A tryptophan on a helix, with leucine and valine close by, was the landmark of the site studied here on the PilT protein domain protein from Chloroflexota. The starting design was a 71-residue minibinder. All structures and binding outcomes described here came from computation, and none was measured.

Target sequence: MRVVLDVNVFVSALISSRGAPRLIVDAWRDEAYALLLSAAILEEMARVLAYPRLAALHGMTAAEVADWLALVREESRIVEPTEQIDISADETDNRYLECAVAGGADYLVTGDKQHLLPLGAFRGIRIVSPATFAALLQIGPA

Starting binder sequence: SRKDKIFELFDRPSSLFADILAQVFKEYKEENGGKGVSFDDDLNVSLDMDGRILILTFDPDEVAAIKKAVA

Backbone model:
């Protein structure tokens, strides 16, 4: 099973040890799915984690963030998208879709009720909330 | 393993408890003139960071604590 995670899933899991995002990231630790990443998504992760207000929440220095992202990259399936997708006014959403298409994702996990979740699916990729995906992981069969 | 090193940061002792998390979001809202934290359900907290909306998903008890603190 191949999955793209919205950056906010990672951020939520870093600042809370409870809830669906942490269950999803723990399932990745346990190899329940292959995490798909692209350079664009890694850059977005770095940008979001660098916001001073979020740095106060996760407690990492800039150097710790860089080291952590290097490890995440090494443990992920890196995708190099070749198709430009421009269906959302939020360009980060388009970067998630590009990675998901190029990587053959089964799921794109996001809390975005405005742009991504209303699609339901995109080219056979199921777009689901963190709560829905965490429930799927706990049930086993998908 | 590299995954174990990744998860050292997830398992740091500074991981936030619901009350600490709620206090941080309360202070964030106060810094932004009573704005910047919103809710549309019992699982998500929306943060407005200078026009960028982050939608953070938490446990229901954590969201409830944040709602109470920022009310």
């Amino acid at each position: 099973m191949r999955v793209v995670l919205d950056v906010n899933v990672f951020v939520s899991a870093l600042i809370s040890s409870r809830g669906a995002p942490r269950l999803i990231v723990d399932a990745w630790r346990d190899e329940a799915y292959a995490l798909l990443l692209s350079a664009a998504i890694l850059e977005e992760m770095a940008r979001v984690l660098a916001y001073p207000r979020l740095a106060a929440l996760h407690g990492m220095t800039a150097a710790e963030v860089a080291d952590w992202l290097a490890l995440v990259r090494e443990e992920s399936r890196i995708v190099e998208p070749t198709e430009q997708i421009d269906i959302s006014a939020d360009e980060t959403d388009n970067r998630y879709l590009e990675c998901a298409v190029a990587g053959g994702a089964d799921y794109l996990v996001t809390g975005d009720k405005q742009h991504l979740l209303p699609l339901g699916a995109f080219r056979g990729i199921r777009i689901v909330s963190p709560a829905t995906f965490a429930a799927l992981l706990q049930i086993g069969p998908a | 393993s590299r995954k174990d090193k990744i998860f050292e940061l997830f398992d740091r002792p500074s991981s936030l408890f619901a009350d600490i998390l709620a206090q941080v979001f309360k202070e964030y809202k106060e810094e932004n003139g009573g704005k910047g934290v919103s809710f549309d359900d019992d699982l998500n907290v929306s943060l407005d960071m200078d026009g960028r909306i982050l939608i953070l998903t938490f446990d229901p008890d954590e969201v409830a604590a944040i709602k109470k603190a920022v009310a």

At the start, the binder's first helix lay against target Trp68 and Trp28, its second helix reached target Arg53 and Leu57, and its second strand ran past target Asn8, Val11 and Ser12. Each mutant was made from the running best and compared with it.

After Phe7Met, Pro13Leu and Val45Ile, the binder was predicted to bind more tightly. In the first helix, Leu13 packed against target Leu14 and His58, where proline had made no steady contact, and neighbouring binder Ser14 gained a backbone hydrogen bond to target Leu14. Met7 kept the phenylalanine's contacts with target Val25 and Arg29 but gave up Trp28, while position 45, in the first strand, stayed off the target. Replacing a helix-disrupting proline with a nonpolar side chain was a plausible source of the gain, although it was not tested alone. All three changes were carried forward.

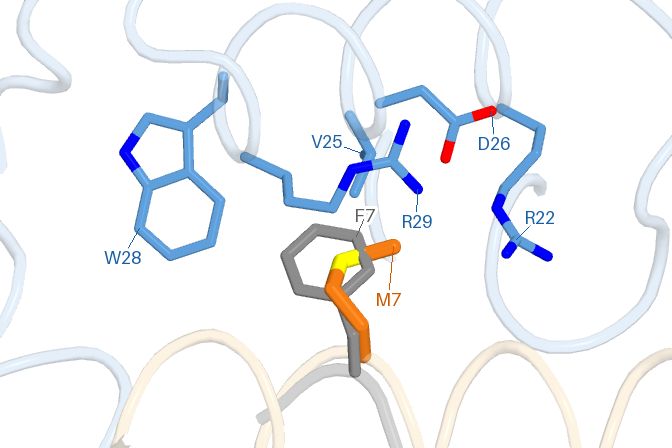
Phe7Met near target Val25, Trp28 and Arg29, with the old side chain in gray, the new one in orange and target residues in blue. The close-ups each come from a single predicted structure, whose polar contacts are dashed; the text goes by what most predictions agree on, which may be fewer bonds.

The combination of Arg2Lys, Met49Asn and Asp59Leu greatly weakened the modelled interaction and was discarded. Lys2 moved its salt bridge from target Glu75 to Glu74. In the first strand, Asn49 hydrogen-bonded to target Tyr51 but lost the methionine's packing against target Leu54. In a loop, Leu59 still touched target Arg18 but could not pair with its charge. Either loss could have contributed.

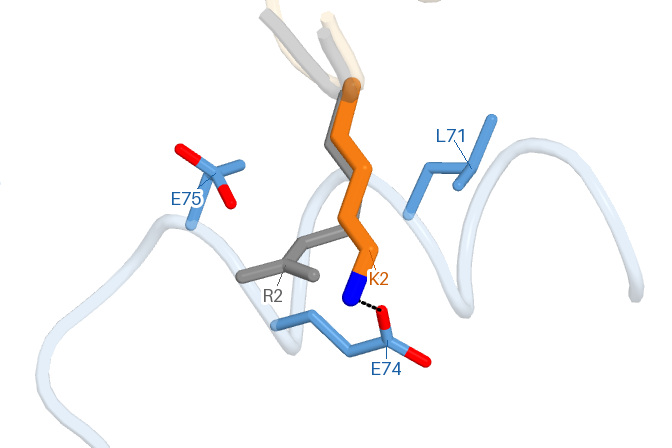
Arg2Lys beside target Leu71, Glu74 and Glu75.

With Phe10Met, Leu56Lys and Asp61Thr, predicted affinity fell far below that of the running best. Binder Phe10 had rested against target Ala13, Leu14, Val25 and Trp68, and methionine no longer reached the tryptophan. Lys56 lost the leucine's contact with target Val11, Thr61 in the third helix lost a salt bridge to target Arg18, and the binder shifted on the target. A flexible chain may have filled the nonpolar pocket less well than a ring. None of these changes was kept.

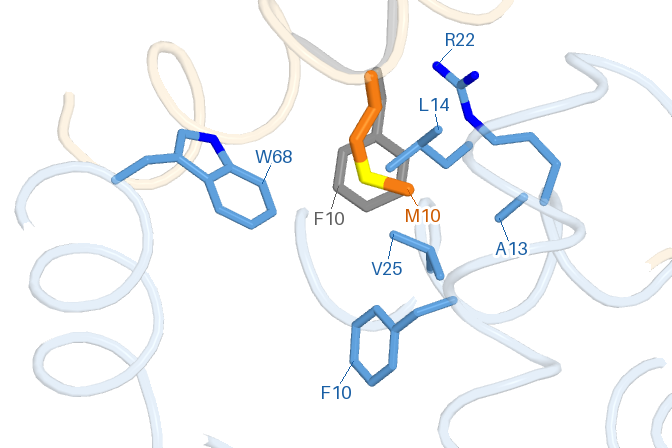
Phe10Met among target Phe10, Ala13, Leu14, Arg22, Val25 and Trp68.

After Glu31Asp, Arg52Asn and Leu56Gln, the binder was expected to bind about as before, and the running best stood. The shorter Asp31 lost the salt bridge to target Arg53, Asn52 lost the one to target Glu44, and Gln56 left target Val11 and only grazed Lys113. The binder shifted, bringing its Leu13, Leu16 and Phe17 into new contacts with target Leu57 or Leu54. That packing may have offset the losses, or the lost contacts may have been worth little.

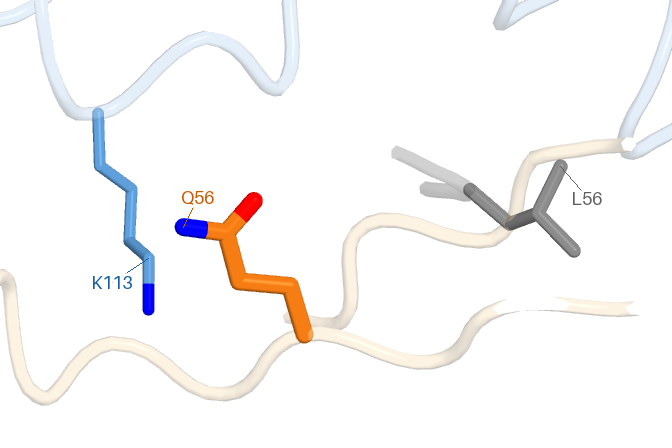
Leu56Gln near target Lys113, with the old binder laid onto the new pose.

Together, Arg2Lys, Ala18Glu and Ala22Pro strengthened the predicted interaction, and this mutant became the running best. Binder Ala18, in a loop, had made no steady contact, whereas glutamate packed against target Ser16 and hydrogen-bonded to Ser17, including its backbone. A carboxylate suited this loop of hydrogen-bond donors and was the likeliest contributor. Lys2 retained only packing against target Glu75, and position 22 in the second helix stayed clear of the target. Arg2Lys now looked an unlikely cause of the earlier large drop.

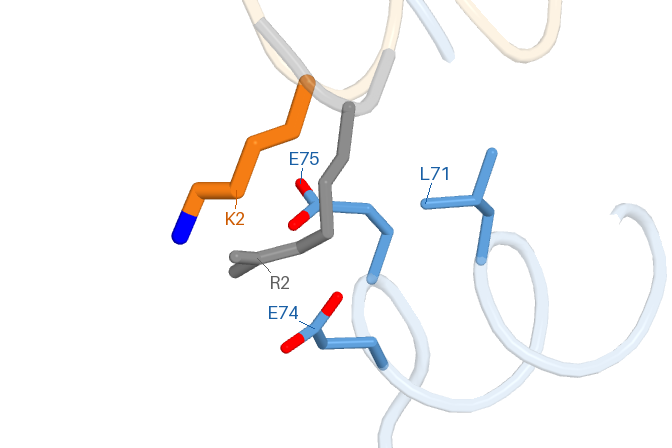
Arg2Lys with target Leu71, Glu74 and Glu75.

Computed affinity was much diminished by Ile6Val, Leu13His and Phe58His, which were set aside. Val6 kept contact with target Trp28, Trp68, Leu71 and Val72 but lost Glu75. His13 kept the leucine's partners and added a hydrogen bond to the backbone of target His58. At binder position 58, histidine left the phenylalanine's place against target Ser12, Ile15 and Ser16 for Gly19 and Ala20. Smaller or more polar side chains probably served these nonpolar contacts poorly.

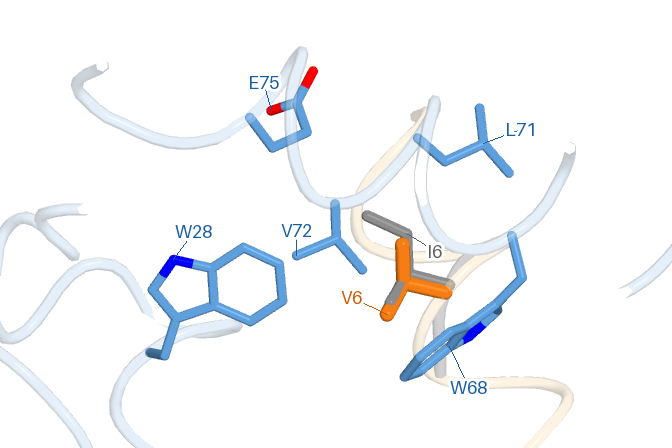
Ile6Val against target Trp28, Trp68, Leu71, Val72 and Glu75.

After Lys3Glu alone, the binder was predicted to bind more loosely, so lysine was retained. It had packed against target Trp28, Arg29 and Glu75 and donated a hydrogen bond to the Trp28 backbone. Glutamate made none of these contacts and put a negative charge near target Glu31 and Glu75, so repulsion probably added to the cost. Further away, binder Glu18 lost its hold on target Ser16 and Ser17.

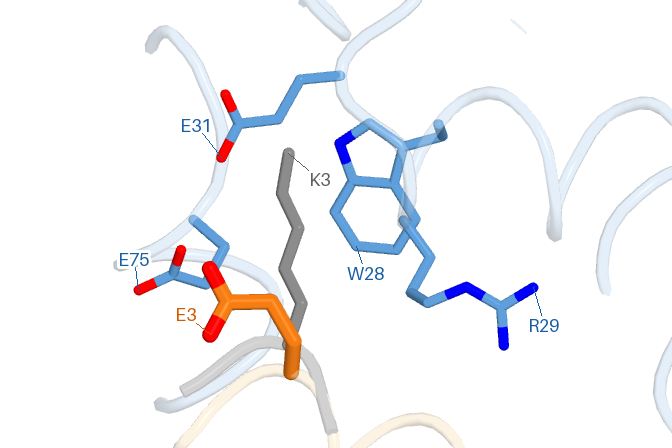
Lys3Glu near target Trp28, Arg29, Glu31 and Glu75.

The changes Leu13Met, Leu21Ile and Leu54Glu sharply weakened the modelled interaction and were dropped. Met13 extended its contacts to target Leu54 and Leu57, but Ile21 in the second helix only brushed target Ile15, against which leucine had packed. Binder Leu54, in the second strand, had lain against target Asn8, Val48 and Tyr51. Glutamate there made no steady contact, and the binder moved. A charge was probably unwelcome on that largely nonpolar surface.

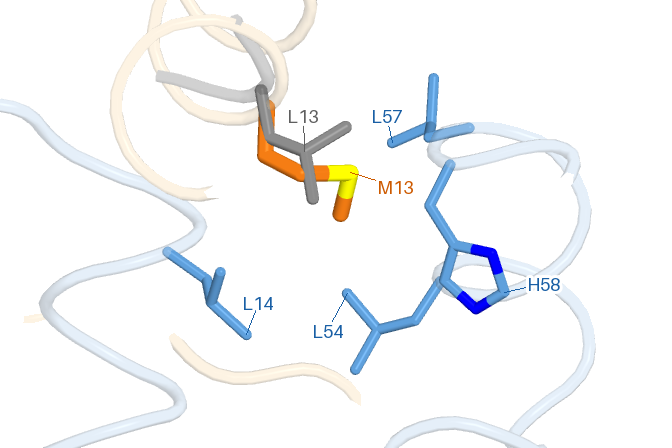
Leu13Met beside target Leu14, Leu54, Leu57 and His58.

With Val24Glu, predicted affinity was lower than that of the running best, which was kept. This second-helix position exchanged packing against target Leu57 for a salt bridge to target Arg53, and binder Glu18 lost part of its contact with the target loop. An ion pair that must compete with water apparently did not repay the loss of nonpolar packing.

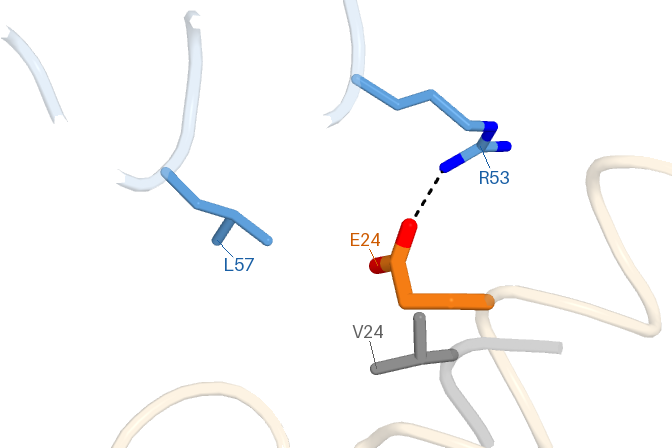
Val24Glu with target Arg53 and Leu57.

After Phe17Tyr, the binder was expected to bind more tightly, and the change was carried forward. At the end of the first helix, phenylalanine had packed against target Leu57. Tyrosine preserved that contact, also reached target Ile15, and hydrogen-bonded to the Leu57 backbone. The hydroxyl seemed to add a polar anchor without sacrificing the ring's packing.

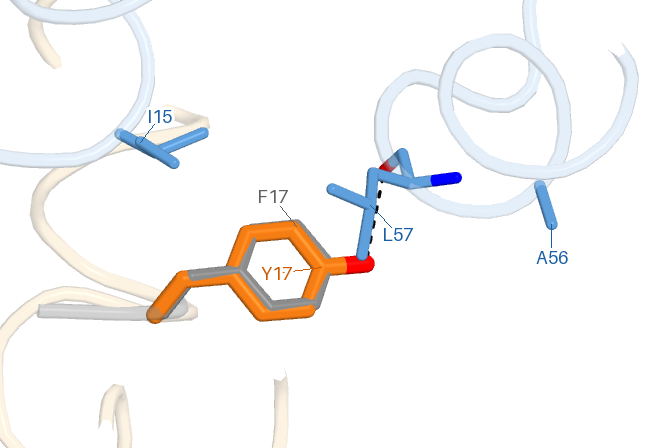
Phe17Tyr near target Ile15, Ala56 and Leu57.

Combining Met7Ile, Leu54Val and Glu62Met greatly weakened the predicted interaction, and none was adopted. Ile7 kept target Arg29 but lost Val25, and the shorter Val54 no longer reached target Val48 or Tyr51. In the third helix, Met62 lost the glutamate's hydrogen bond to target Ser16 and its packing against Arg18. The binder shifted, and its Tyr17 lost the backbone hydrogen bond. Both mutants that emptied the contact at binder position 54 had thus fared badly, though each carried other changes.

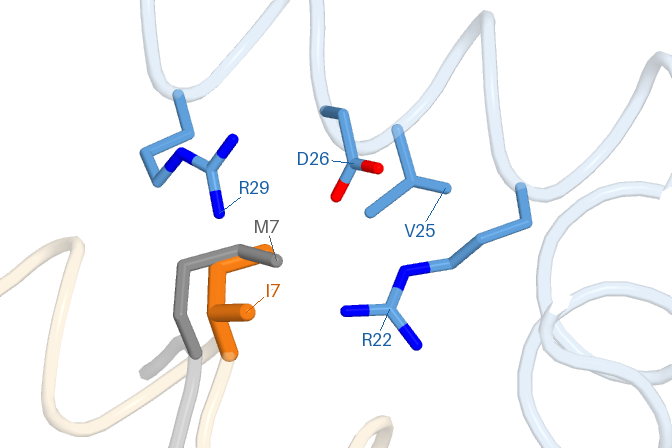
Met7Ile beside target Arg22, Val25, Asp26 and Arg29.

Computed affinity was diminished by Ile55Tyr, so isoleucine stayed. In the second strand it had packed against target Gly111, whereas tyrosine lay against target Asp112 and hydrogen-bonded to Gln114. The salt bridge to target Lys113 passed from binder Asp41 to Asp42. The contacts did not clearly explain the decline, although a compact, branched residue may have fitted better against the glycine.

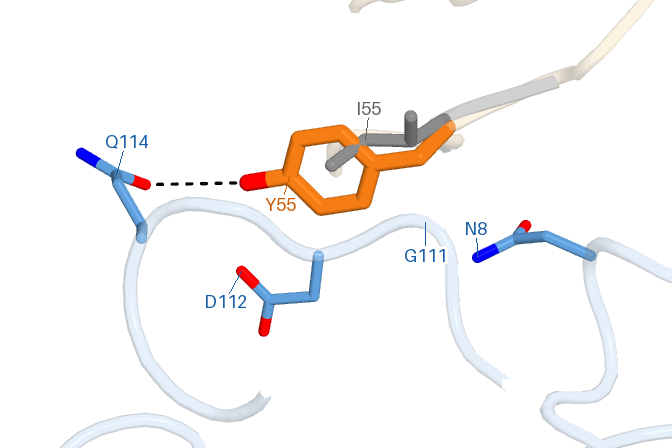
Ile55Tyr among target Asn8, Gly111, Asp112 and Gln114.

After Glu31Lys, the binder was predicted to bind much as before, and the change was not taken up. Lysine still packed against target Arg53 but lost the salt bridge. Tolerance of a charge reversal suggested that this second-helix ion pair contributed little, in keeping with the earlier mutant carrying Glu31Asp.

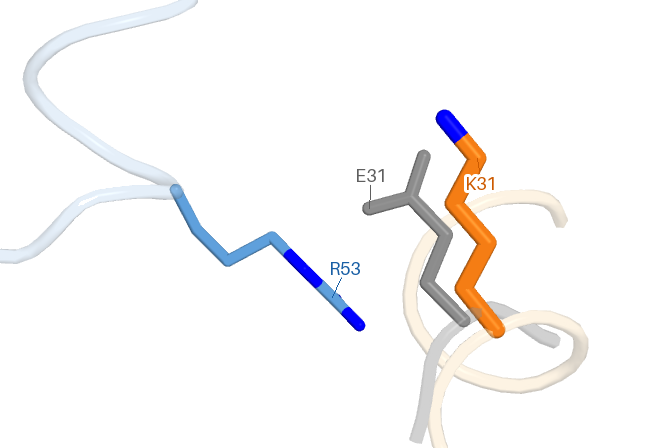
Glu31Lys next to target Arg53.

The first-helix changes Lys2Glu, Leu9Phe and Phe10Val severely weakened the modelled interaction and were discarded. Glu2 replaced a salt bridge to target Glu74 with a like-charge approach. Phe9 kept target Trp68 but lost the leucine's contacts with Leu14 and Met60, while the small Val10 lost target Ala13 and Val25. As with Phe10Met, removing the ring accompanied a large decline, but its share could not be separated.

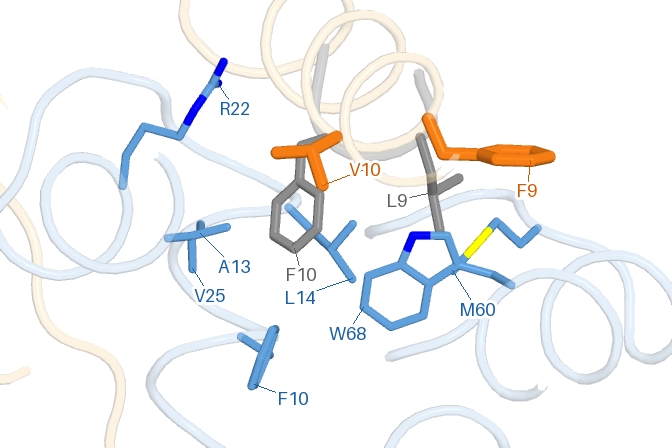
Phe10Val and Leu9Phe with target Ala13, Leu14, Val25, Met60 and Trp68.

With Asp59Ile, predicted affinity stayed near that of the running best, which remained in place. Both side chains packed against target Arg18, and the aspartate formed no salt bridge in this background. Tolerance of a nonpolar residue here pointed tentatively to Met49Asn as the main cost in the earlier mutant containing Asp59Leu.

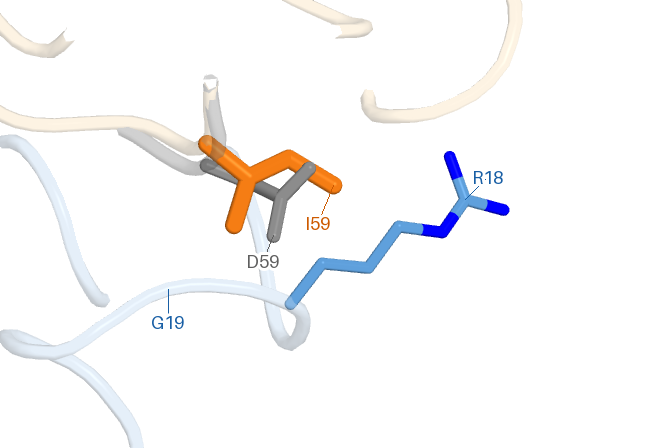
Asp59Ile near target Arg18 and Gly19.

After Tyr17Glu, Arg52Met and Leu56Lys, the binder was expected to bind far more loosely, and the changes were rejected. Binder Tyr17 had engaged target Ile15 and Leu57, Arg52 had contacted target Glu44, Tyr51 and Thr92, and Leu56 had packed against target Asn8 and Val11. The mutant could not be placed reliably on the target, so its contacts were unknown. Putting charges at two packing positions was a plausible cause.

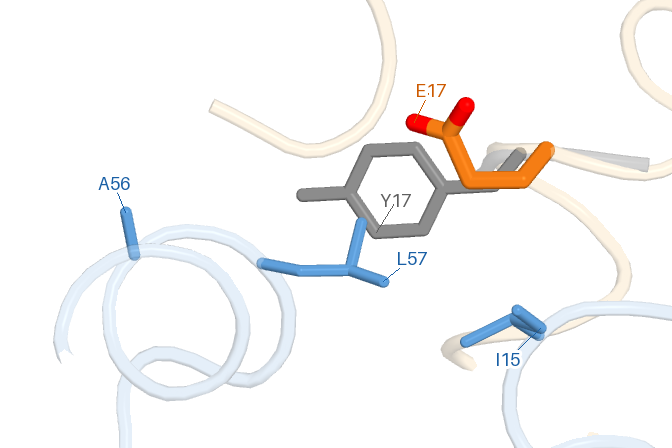
Tyr17Glu with target Ile15, Ala56 and Leu57.

The best design overall carried Arg2Lys, Phe7Met, Pro13Leu, Phe17Tyr, Ala18Glu, Ala22Pro and Val45Ile. It was predicted to bind far better than the start, through a confidently modelled interface.

Final binder sequence: SKKDKIMELFDRLSSLYEDILPQVFKEYKEENGGKGVSFDDDLNISLDMDGRILILTFDPDEVAAIKKAVA

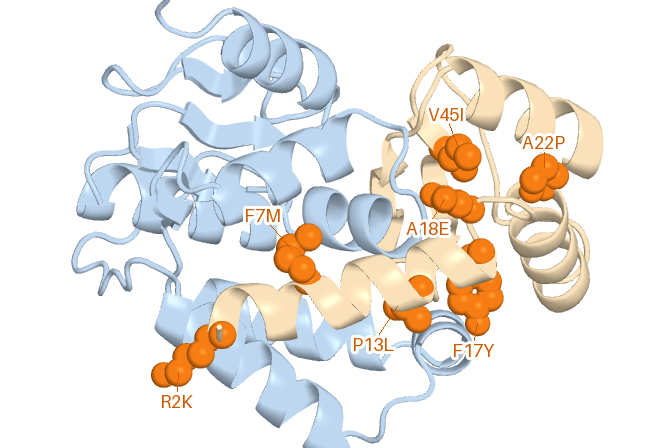
The whole final complex, with the target in pale blue, the binder in pale orange and side chains that differ from the start as orange spheres.

The predictions favored a nonpolar face on the binder's first helix, with Ile6, Leu9, Phe10 and Leu13 covering the surface around target Trp68 and Leu14. They also favored binder Met49 and Leu54 against target Tyr51, and Phe58 against target Ile15, although the evidence for all these positions came from combined changes. Single changes gave firmer support for a positive side chain at binder position 3, a nonpolar one at 24, isoleucine over tyrosine at 55, and a tyrosine at 17 that both packed on target Leu57 and bonded to its backbone. Binder Glu18 and Glu62 appeared to suit the target's Ser16 to Arg18 loop, while binder positions 31 and 59 were tolerant. The predictions disfavored acids near target Glu31, Glu74 and Glu75, lysine at binder position 56, shortening of the central nonpolar side chains, and giving up nonpolar packing to gain a salt bridge.